Designing a nanobody against a Sphingobacteriaceae response regulator receiver protein

Our target is a response regulator receiver domain-containing protein from Sphingobacteriaceae: MKKLIYVLEDDEDIRDILSIFFSDFDLEVKTFEDIKGFKEVMEISIPDLYILDINLPDGSGLDLADCIAAKDSTKNIPILLMSAHMNTQDISDSKFIKGFIQKPFDLYFMKEKVMELLAAS

Our starting nanobody, numbered sequentially along the chain, is this: QVQLQESGGGLVQPGGSLRLSCAASGRIVDIRIPSWFRQAPGKEREFVAVASEVLRPPFYADSVQGRFTVSRDDAKNTVYLQMNSLKPEDTAVYYCAIKPSSRGGGSSYYWGQGTQVTVSA

Co-folded model of the target and the binder:
Amino acid sequence: MKKLIYVLEDDEDIRDILSIFFSDFDLEVKTFEDIKGFKEVMEISIPDLYILDINLPDGSGLDLADCIAAKDSTKNIPILLMSAHMNTQDISDSKFIKGFIQKPFDLYFMKEKVMELLAAS
Amino acid sequence: QVQLQESGGGLVQPGGSLRLSCAASGRIVDIRIPSWFRQAPGKEREFVAVASEVLRPPFYADSVQGRFTVSRDDAKNTVYLQMNSLKPEDTAVYYCAIKPSSRGGGSSYYWGQGTQVTVSA
């Protein structure tokens, strides 16, 4: 069964790149452009990995990561954060955040990190 | 509707060069995410290259890195793949793929018909 990745990102180009790129590696990718749309599926379908942009038009990906970590059904699913500008010192205190991708991003590094996290889960 | 046409393939000796073109036509199309794939006989399709402002650096498959370069001419709605130092292992049908912007967010990836590249003595 294919591994499933949820990507929450308001930038259309990032969503499209991740969808086409990871589909070539036998992974299923679902993308969401805002927190509202993400929350509509959050209780219905559980992915193997969350990739969350921190700055979203309708809220913070960090607050959403806390929400994911608080629920028994999703608390063990790894979270990978994306941001154009991030103080990694503020992120390092969360045990559920497994990594950080700075934008514009390196797809070589992203692939390596995603595959590492999916293998450990 | 959008149509993609690859061209520039052919027979070339090892060490030679080819430049592939992918021209988009139809309704007004913004080429946002030019991507190149290839499929060798008896093998699965593989990702070759993608360039975008959201990536730094552009992505190239390990097998072609340093030899292939993606470029674009937005005035002509055309994407190029410059292939240098060609090897027999580069023999494949090469495809371009794009996901154009569309009103209302509905979108399928558009694929060209493919162009054959054969590298043989």

Every structure and outcome here is a model's prediction of the interface, and none is a laboratory measurement.

We begin with P100L, in the binder's CDR3. Under this replacement, the predicted affinity moves upward, and the variant becomes the incumbent, the design we build on and compare against. Neither the proline nor the leucine keeps a lasting contact with the target, so the contacts do not explain the gain. Proline restricts the backbone, and removing it may let the loop settle more comfortably, but that is an inference.

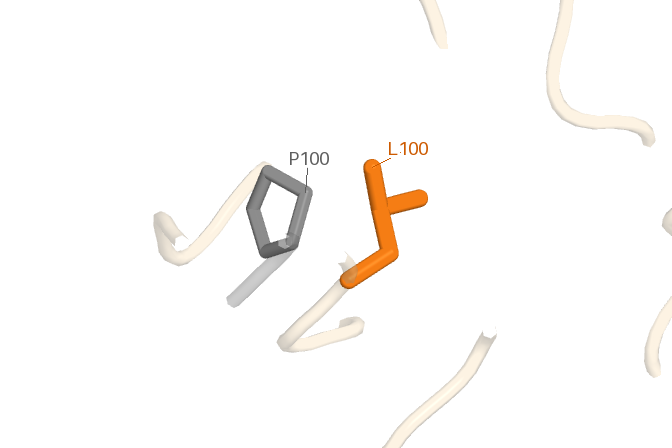
P100L, with the old binder laid onto the new pose, shows the old side chain in gray and the new in orange, while target residues, otherwise blue, are too distant to be drawn. The close-ups each come from a single predicted structure, whose polar contacts are dashed; the text counts only contacts that most of the models share.

The next trial is S52R, in CDR2. This variant is one to drop, as it is predicted to bind far worse. The binder's Ser52 only grazes target Ile17, whereas arginine rests against Ile17 and forms a salt bridge with target Asp13. Binder Val54 also gains contact with target Phe105. Those additions do not account for a loss. Perhaps there is too little room for a long side chain, or burying its charge costs more than the salt bridge repays.

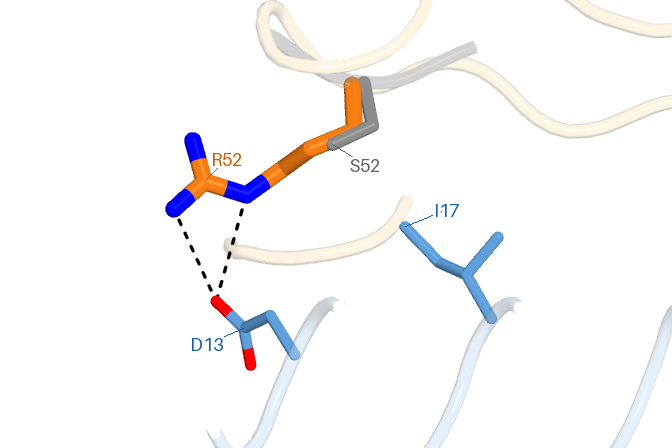
S52R is shown with target Asp13 and Ile17.

Now take F59L, also in CDR2. Predicted affinity after this replacement is greatly reduced. The binder's Phe59 lies against target Phe21, Leu107 and Tyr108, a hydrophobic and largely aromatic patch. Leucine reaches the same residues, although binder Tyr109 loses its contact with target Ile20. A likely reading is that the broad, flat ring fills this patch in a way the smaller leucine cannot. We keep the phenylalanine.

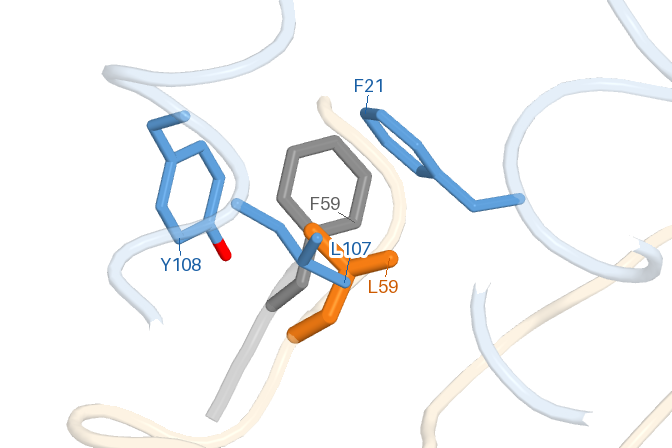
F59L is shown with target Phe21, Leu107 and Tyr108.

R32Y+L55I changes CDR1 and CDR2 together. Given this pair, the variant is expected to fall far short of the incumbent. At binder position 32, tyrosine still touches target Asp13 but gives up arginine's salt bridge to it. At position 55, isoleucine meets target Ile17, Phe105 and Leu107, just as leucine does. Elsewhere, binder Gln65 comes away from target Tyr108. The lost charge could matter, as could isoleucine's branching close to the backbone, and this trial cannot separate them.

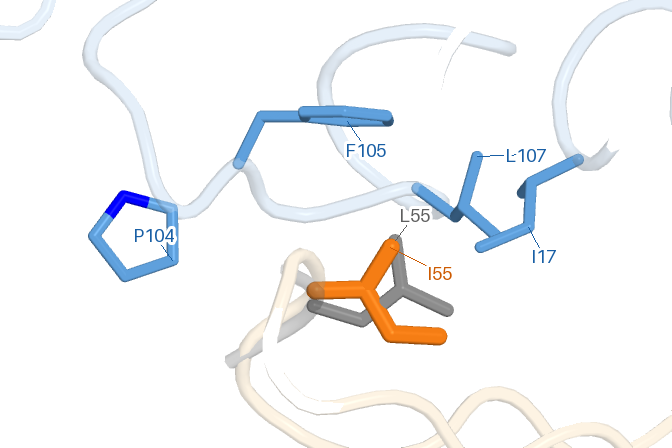
L55I is shown with target Ile17, Pro104, Phe105 and Leu107.

What about P57R, in CDR2? If this replacement were made, binding would probably be improved. The binder's Pro57 sits against target Asp106 and Tyr108. Arginine keeps the contact with Tyr108 and forms a salt bridge with Asp106, while its binder neighbour Arg56 stops leaning on target Pro104. The gain plausibly comes from giving an acidic side chain a charged partner, which proline cannot be. The incumbent now carries P57R+P100L.

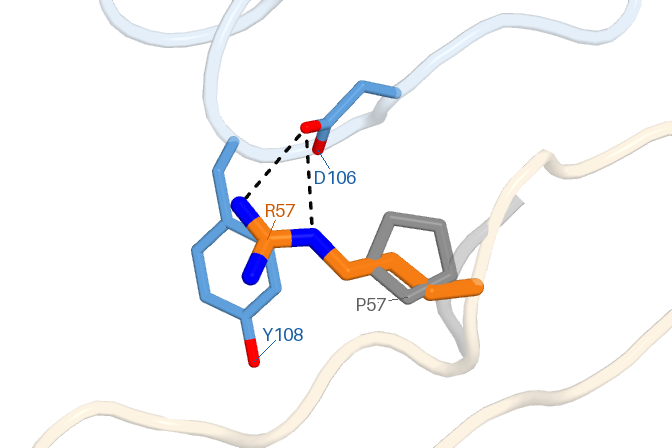
P57R is shown with target Asp106 and Tyr108.

We try S108A, in CDR3, and binding holds about steady, according to the model. Neither serine nor alanine has a persistent contact with the target from this position, which suggests that the hydroxyl contributes little to the interface. With nothing gained, the incumbent keeps its serine.

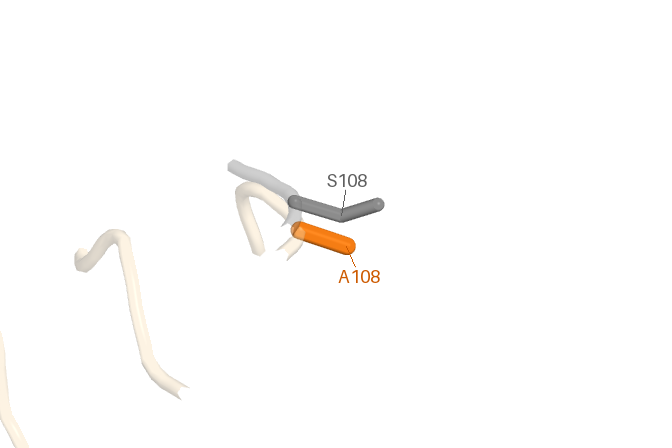
S108A is shown with no target residue near enough to be drawn.

Next comes R56T+Y109W, pairing CDR2 with CDR3. Under these replacements, the computed affinity moves upward. The binder's Arg56 hydrogen bonds to the backbone of target Pro104. Threonine instead nestles against Pro104 and Phe105, and the backbone-to-backbone hydrogen bond with Phe105 survives. At binder position 109, tryptophan keeps tyrosine's contacts with target Asp16 and Ile20 and adds a hydrogen bond to Asp16.

Both changes make chemical sense: a compact side chain can lie close to the target's loop, and an indole offers a helix both a nonpolar face and a hydrogen bond donor. We cannot credit either alone, and both join the incumbent.

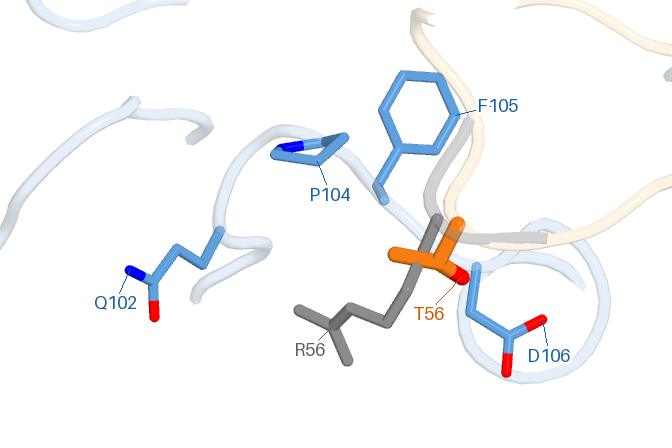
R56T is shown with target Gln102, Pro104, Phe105 and Asp106.

Consider S52Y+T56V, both in CDR2. We drop this variant, since its predicted binding is far worse. Where the binder's Ser52 merely brushes target Ile17, tyrosine presses against Ile17 and Asp13 and hydrogen bonds to the aspartate. Binder Val56 retains threonine's contacts and also reaches target Asp106, and binder Val54 picks up target Phe105. As with S52R, a larger residue at 52 adds contacts in a design that fares badly. Crowding is a reasonable suspicion, though the loss of threonine's hydroxyl may contribute.

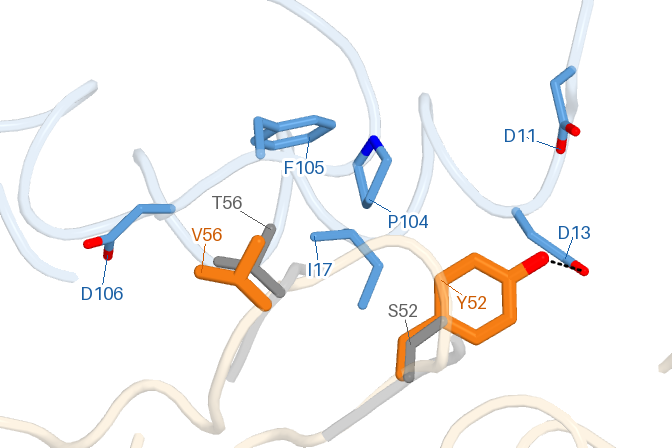
S52Y+T56V is shown with target residues including Asp13, Ile17, Pro104, Phe105 and Asp106.

We turn to L55Y, in CDR2. Modelled affinity after this replacement is sharply reduced. The binder's Leu55 occupies a hydrophobic site formed by target Ile17, Phe105 and Leu107. Tyrosine keeps Ile17 but otherwise lies against target Asp11, Asp13 and Ile14, with a hydrogen bond to Asp13 and a backbone hydrogen bond to Phe105. It appears to fit the leucine's site poorly, and the new polar contacts do not seem to repay the packing lost at Phe105 and Leu107.

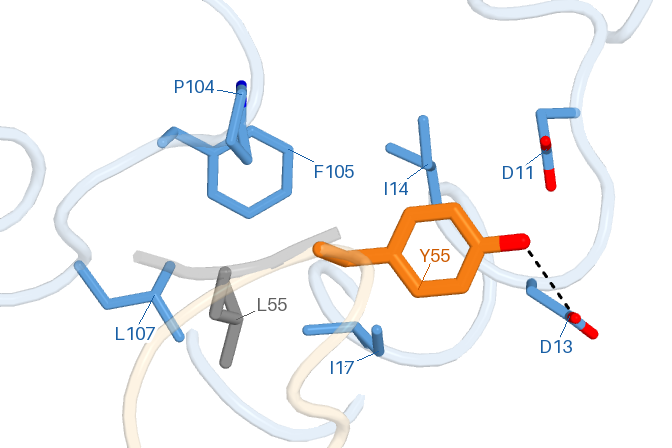
L55Y is shown with target residues including Asp11, Asp13, Ile14, Ile17, Phe105 and Leu107.

Now we take S52M+T56V, again within CDR2. Given these replacements, the variant is expected to fall short of the incumbent. Methionine reaches target Asp13 and Ile17, well beyond serine's light touch, and valine again adds target Asp106. Binder Val50 and Val54 gain contacts, but binder Leu55 loses target Ile17 and binder Phe59 loses target Phe25.

Because T56V is shared with the S52Y+T56V trial, we can say that methionine is less damaging than tyrosine in this setting. Bulk at 52 may disturb the neighbouring packing, but valine's own effect remains unknown.

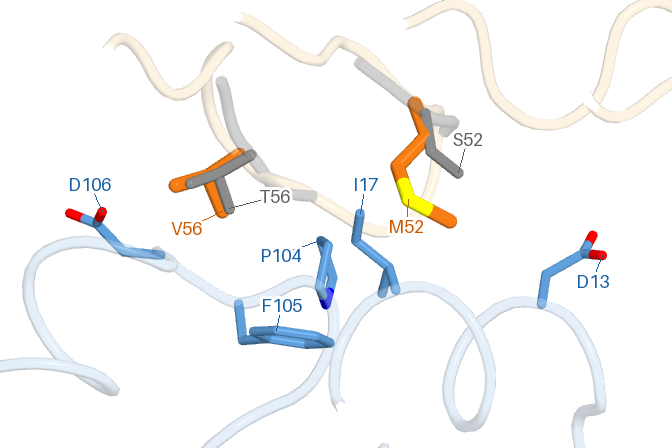
S52M+T56V is shown with target Asp13, Ile17, Pro104, Phe105 and Asp106.

Suppose we make L55R in CDR2. Binding would probably be severely compromised. Arginine leaves leucine's partners, target Phe105 and Leu107, lies along Ile14 and Ile17, and forms salt bridges with Asp11 and Asp13. The nanobody shifts on the target as well. Binder Thr56 and Phe59 now touch target Ile17, but binder Val54 loses target Ile14 and its backbone hydrogen bond with Phe105, and Thr56 loses target Pro104. The salt bridges seem a poor exchange for the original hydrophobic fit and backbone pairing.

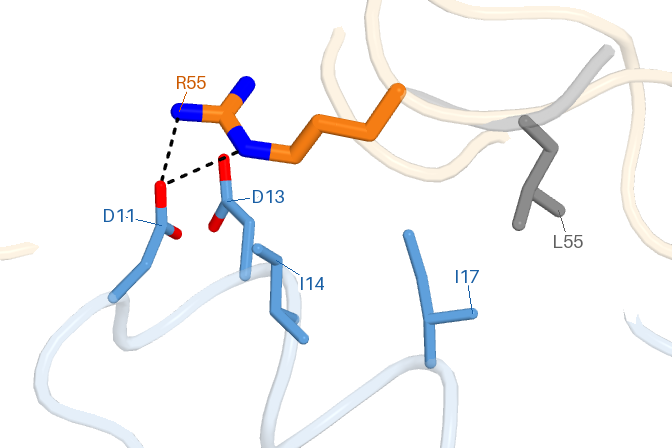
L55R is shown with target Asp11, Asp13, Ile14 and Ile17, the old binder laid onto the new pose.

We try L55F at the same position, and binding drops steeply, according to the model. Phenylalanine is hydrophobic and touches the same target residues as leucine: Ile17, Phe105 and Leu107. Binder Arg32 loses its packing against target Asp13, but the contacts hardly explain so large a fall. Taken with the other replacements at 55, this suggests that the site needs leucine's size and shape as well as its nonpolar character.

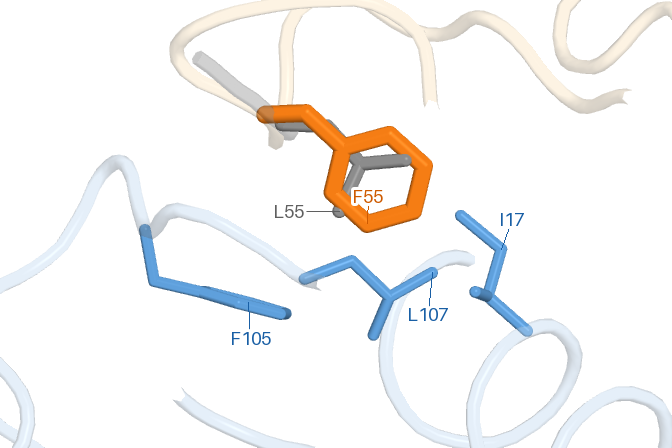
L55F is shown with target Ile17, Phe105 and Leu107.

One residue earlier in CDR2, we have V54W. Under this replacement, the predicted affinity does not move appreciably. The binder's Val54 touches target Ile14 and pairs its backbone with that of target Phe105. Tryptophan preserves both interactions and extends to target Asp11, Ile17 and Lys103, while binder Ser52 settles against Ile17. There seems to be room for a large residue here, but the added contact brings no clear benefit, so valine stays.

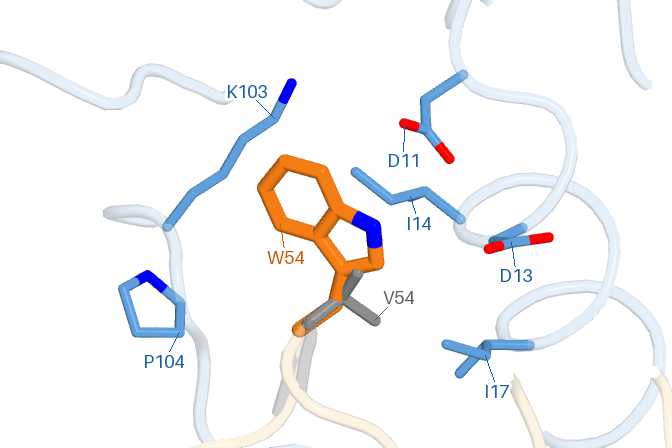
V54W is shown with target residues including Asp11, Ile14, Ile17 and Lys103.

Over in CDR1, the trial is I33H. This variant is predicted to bind worse, so we set it aside. The binder's Ile33 rests on target Asp13 and Ile17. Histidine touches both and adds a hydrogen bond to Asp13, while binder Arg32 loses its packing against that aspartate. A polar ring may be a poorer partner for Ile17 than an aliphatic side chain, even with a hydrogen bond to offer.

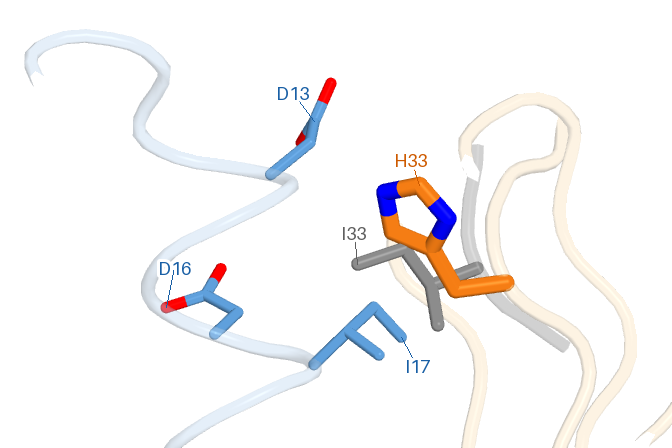
I33H is shown with target Asp13, Asp16 and Ile17.

I33Y+T56S combines changes in CDR1 and CDR2. Computed affinity after this pair is greatly reduced. Tyrosine keeps isoleucine's contacts with target Asp13 and Ile17 and hydrogen bonds to target Asp16. Serine keeps the backbone pairing with target Phe105 and adds a hydrogen bond to that backbone, but loses threonine's packing against Pro104 and Phe105. Binder Phe47, Leu55 and Phe59 also lose target Ile20, Ile17 and Phe25, respectively. Trading nonpolar packing for hydrogen bonds looks costly, though we cannot assign the cost to either replacement.

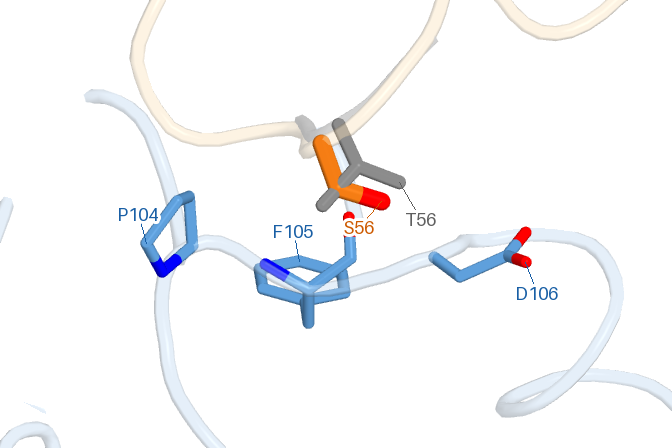
T56S is shown with target Pro104, Phe105 and Asp106.

Now consider R32K, in CDR1. Given this replacement, the variant is expected to roughly equal the incumbent. Lysine loses arginine's packing against target Asp13 but keeps the salt bridge, which suggests that the positive charge matters more than the group carrying it. The incumbent keeps its arginine.

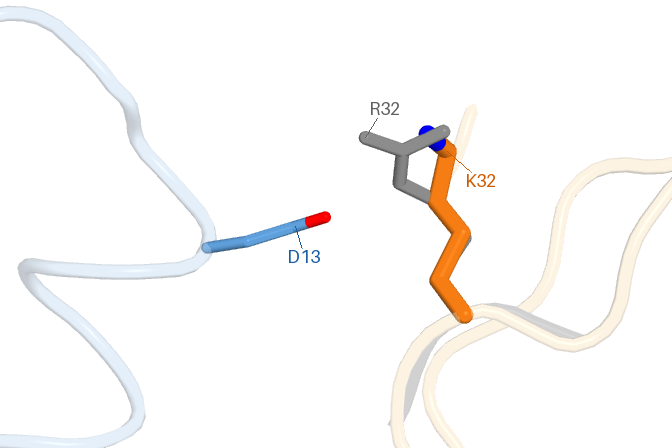
R32K is shown with target Asp13.

That leaves R56T+P57R+P100L+Y109W as the best design overall. Its interface is modelled with confidence, and it is predicted to bind far better than the starting nanobody.

Here is its sequence: QVQLQESGGGLVQPGGSLRLSCAASGRIVDIRIPSWFRQAPGKEREFVAVASEVLTRPFYADSVQGRFTVSRDDAKNTVYLQMNSLKPEDTAVYYCAIKLSSRGGGSSWYWGQGTQVTVSA

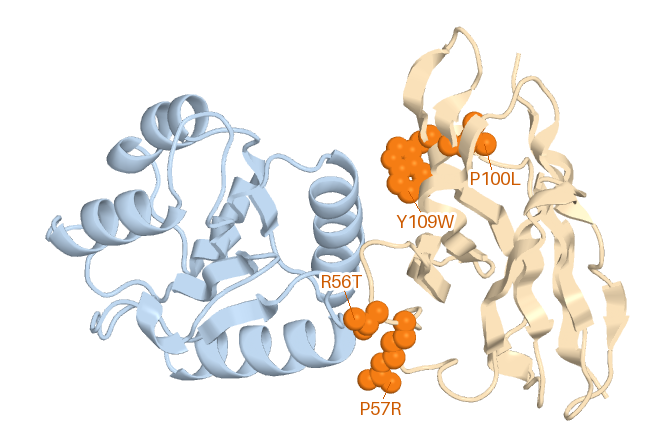
The whole final complex shows the target in pale blue and the binder in pale orange, with the side chains of R56T+P57R+P100L+Y109W as orange spheres.

So what does this target want from a binder? The predictions favor a closely fitted hydrophobic centre supplied by CDR2: leucine at binder position 55 against target Ile17, Phe105 and Leu107, and phenylalanine at 59 against target Phe21, Phe25, Leu107 and Tyr108. Beside them, the backbones of binder residues 54 and 56 pair with target Phe105, and an aliphatic residue at 33 covers target Ile17.

Around that centre, the predictions favor positive charges that reach the target's acids without disturbing the fit: arginine at binder position 57 for target Asp106, and arginine or lysine at 32 for target Asp13. Binder Lys99 also bridges to target Glu12, Asp13 and Asp16, though no trial tests it. Threonine at binder position 56 and tryptophan at 109 are favored as a pair, and leucine is favored over proline at 100 without any lasting target contact.

The predictions argue against enlarging the binder's Ser52, putting a ring or a charge at 55, shrinking Phe59 to leucine, or placing a polar ring at 33. Above all, they favor preserving the hydrophobic fit over adding a hydrogen bond or salt bridge at its expense.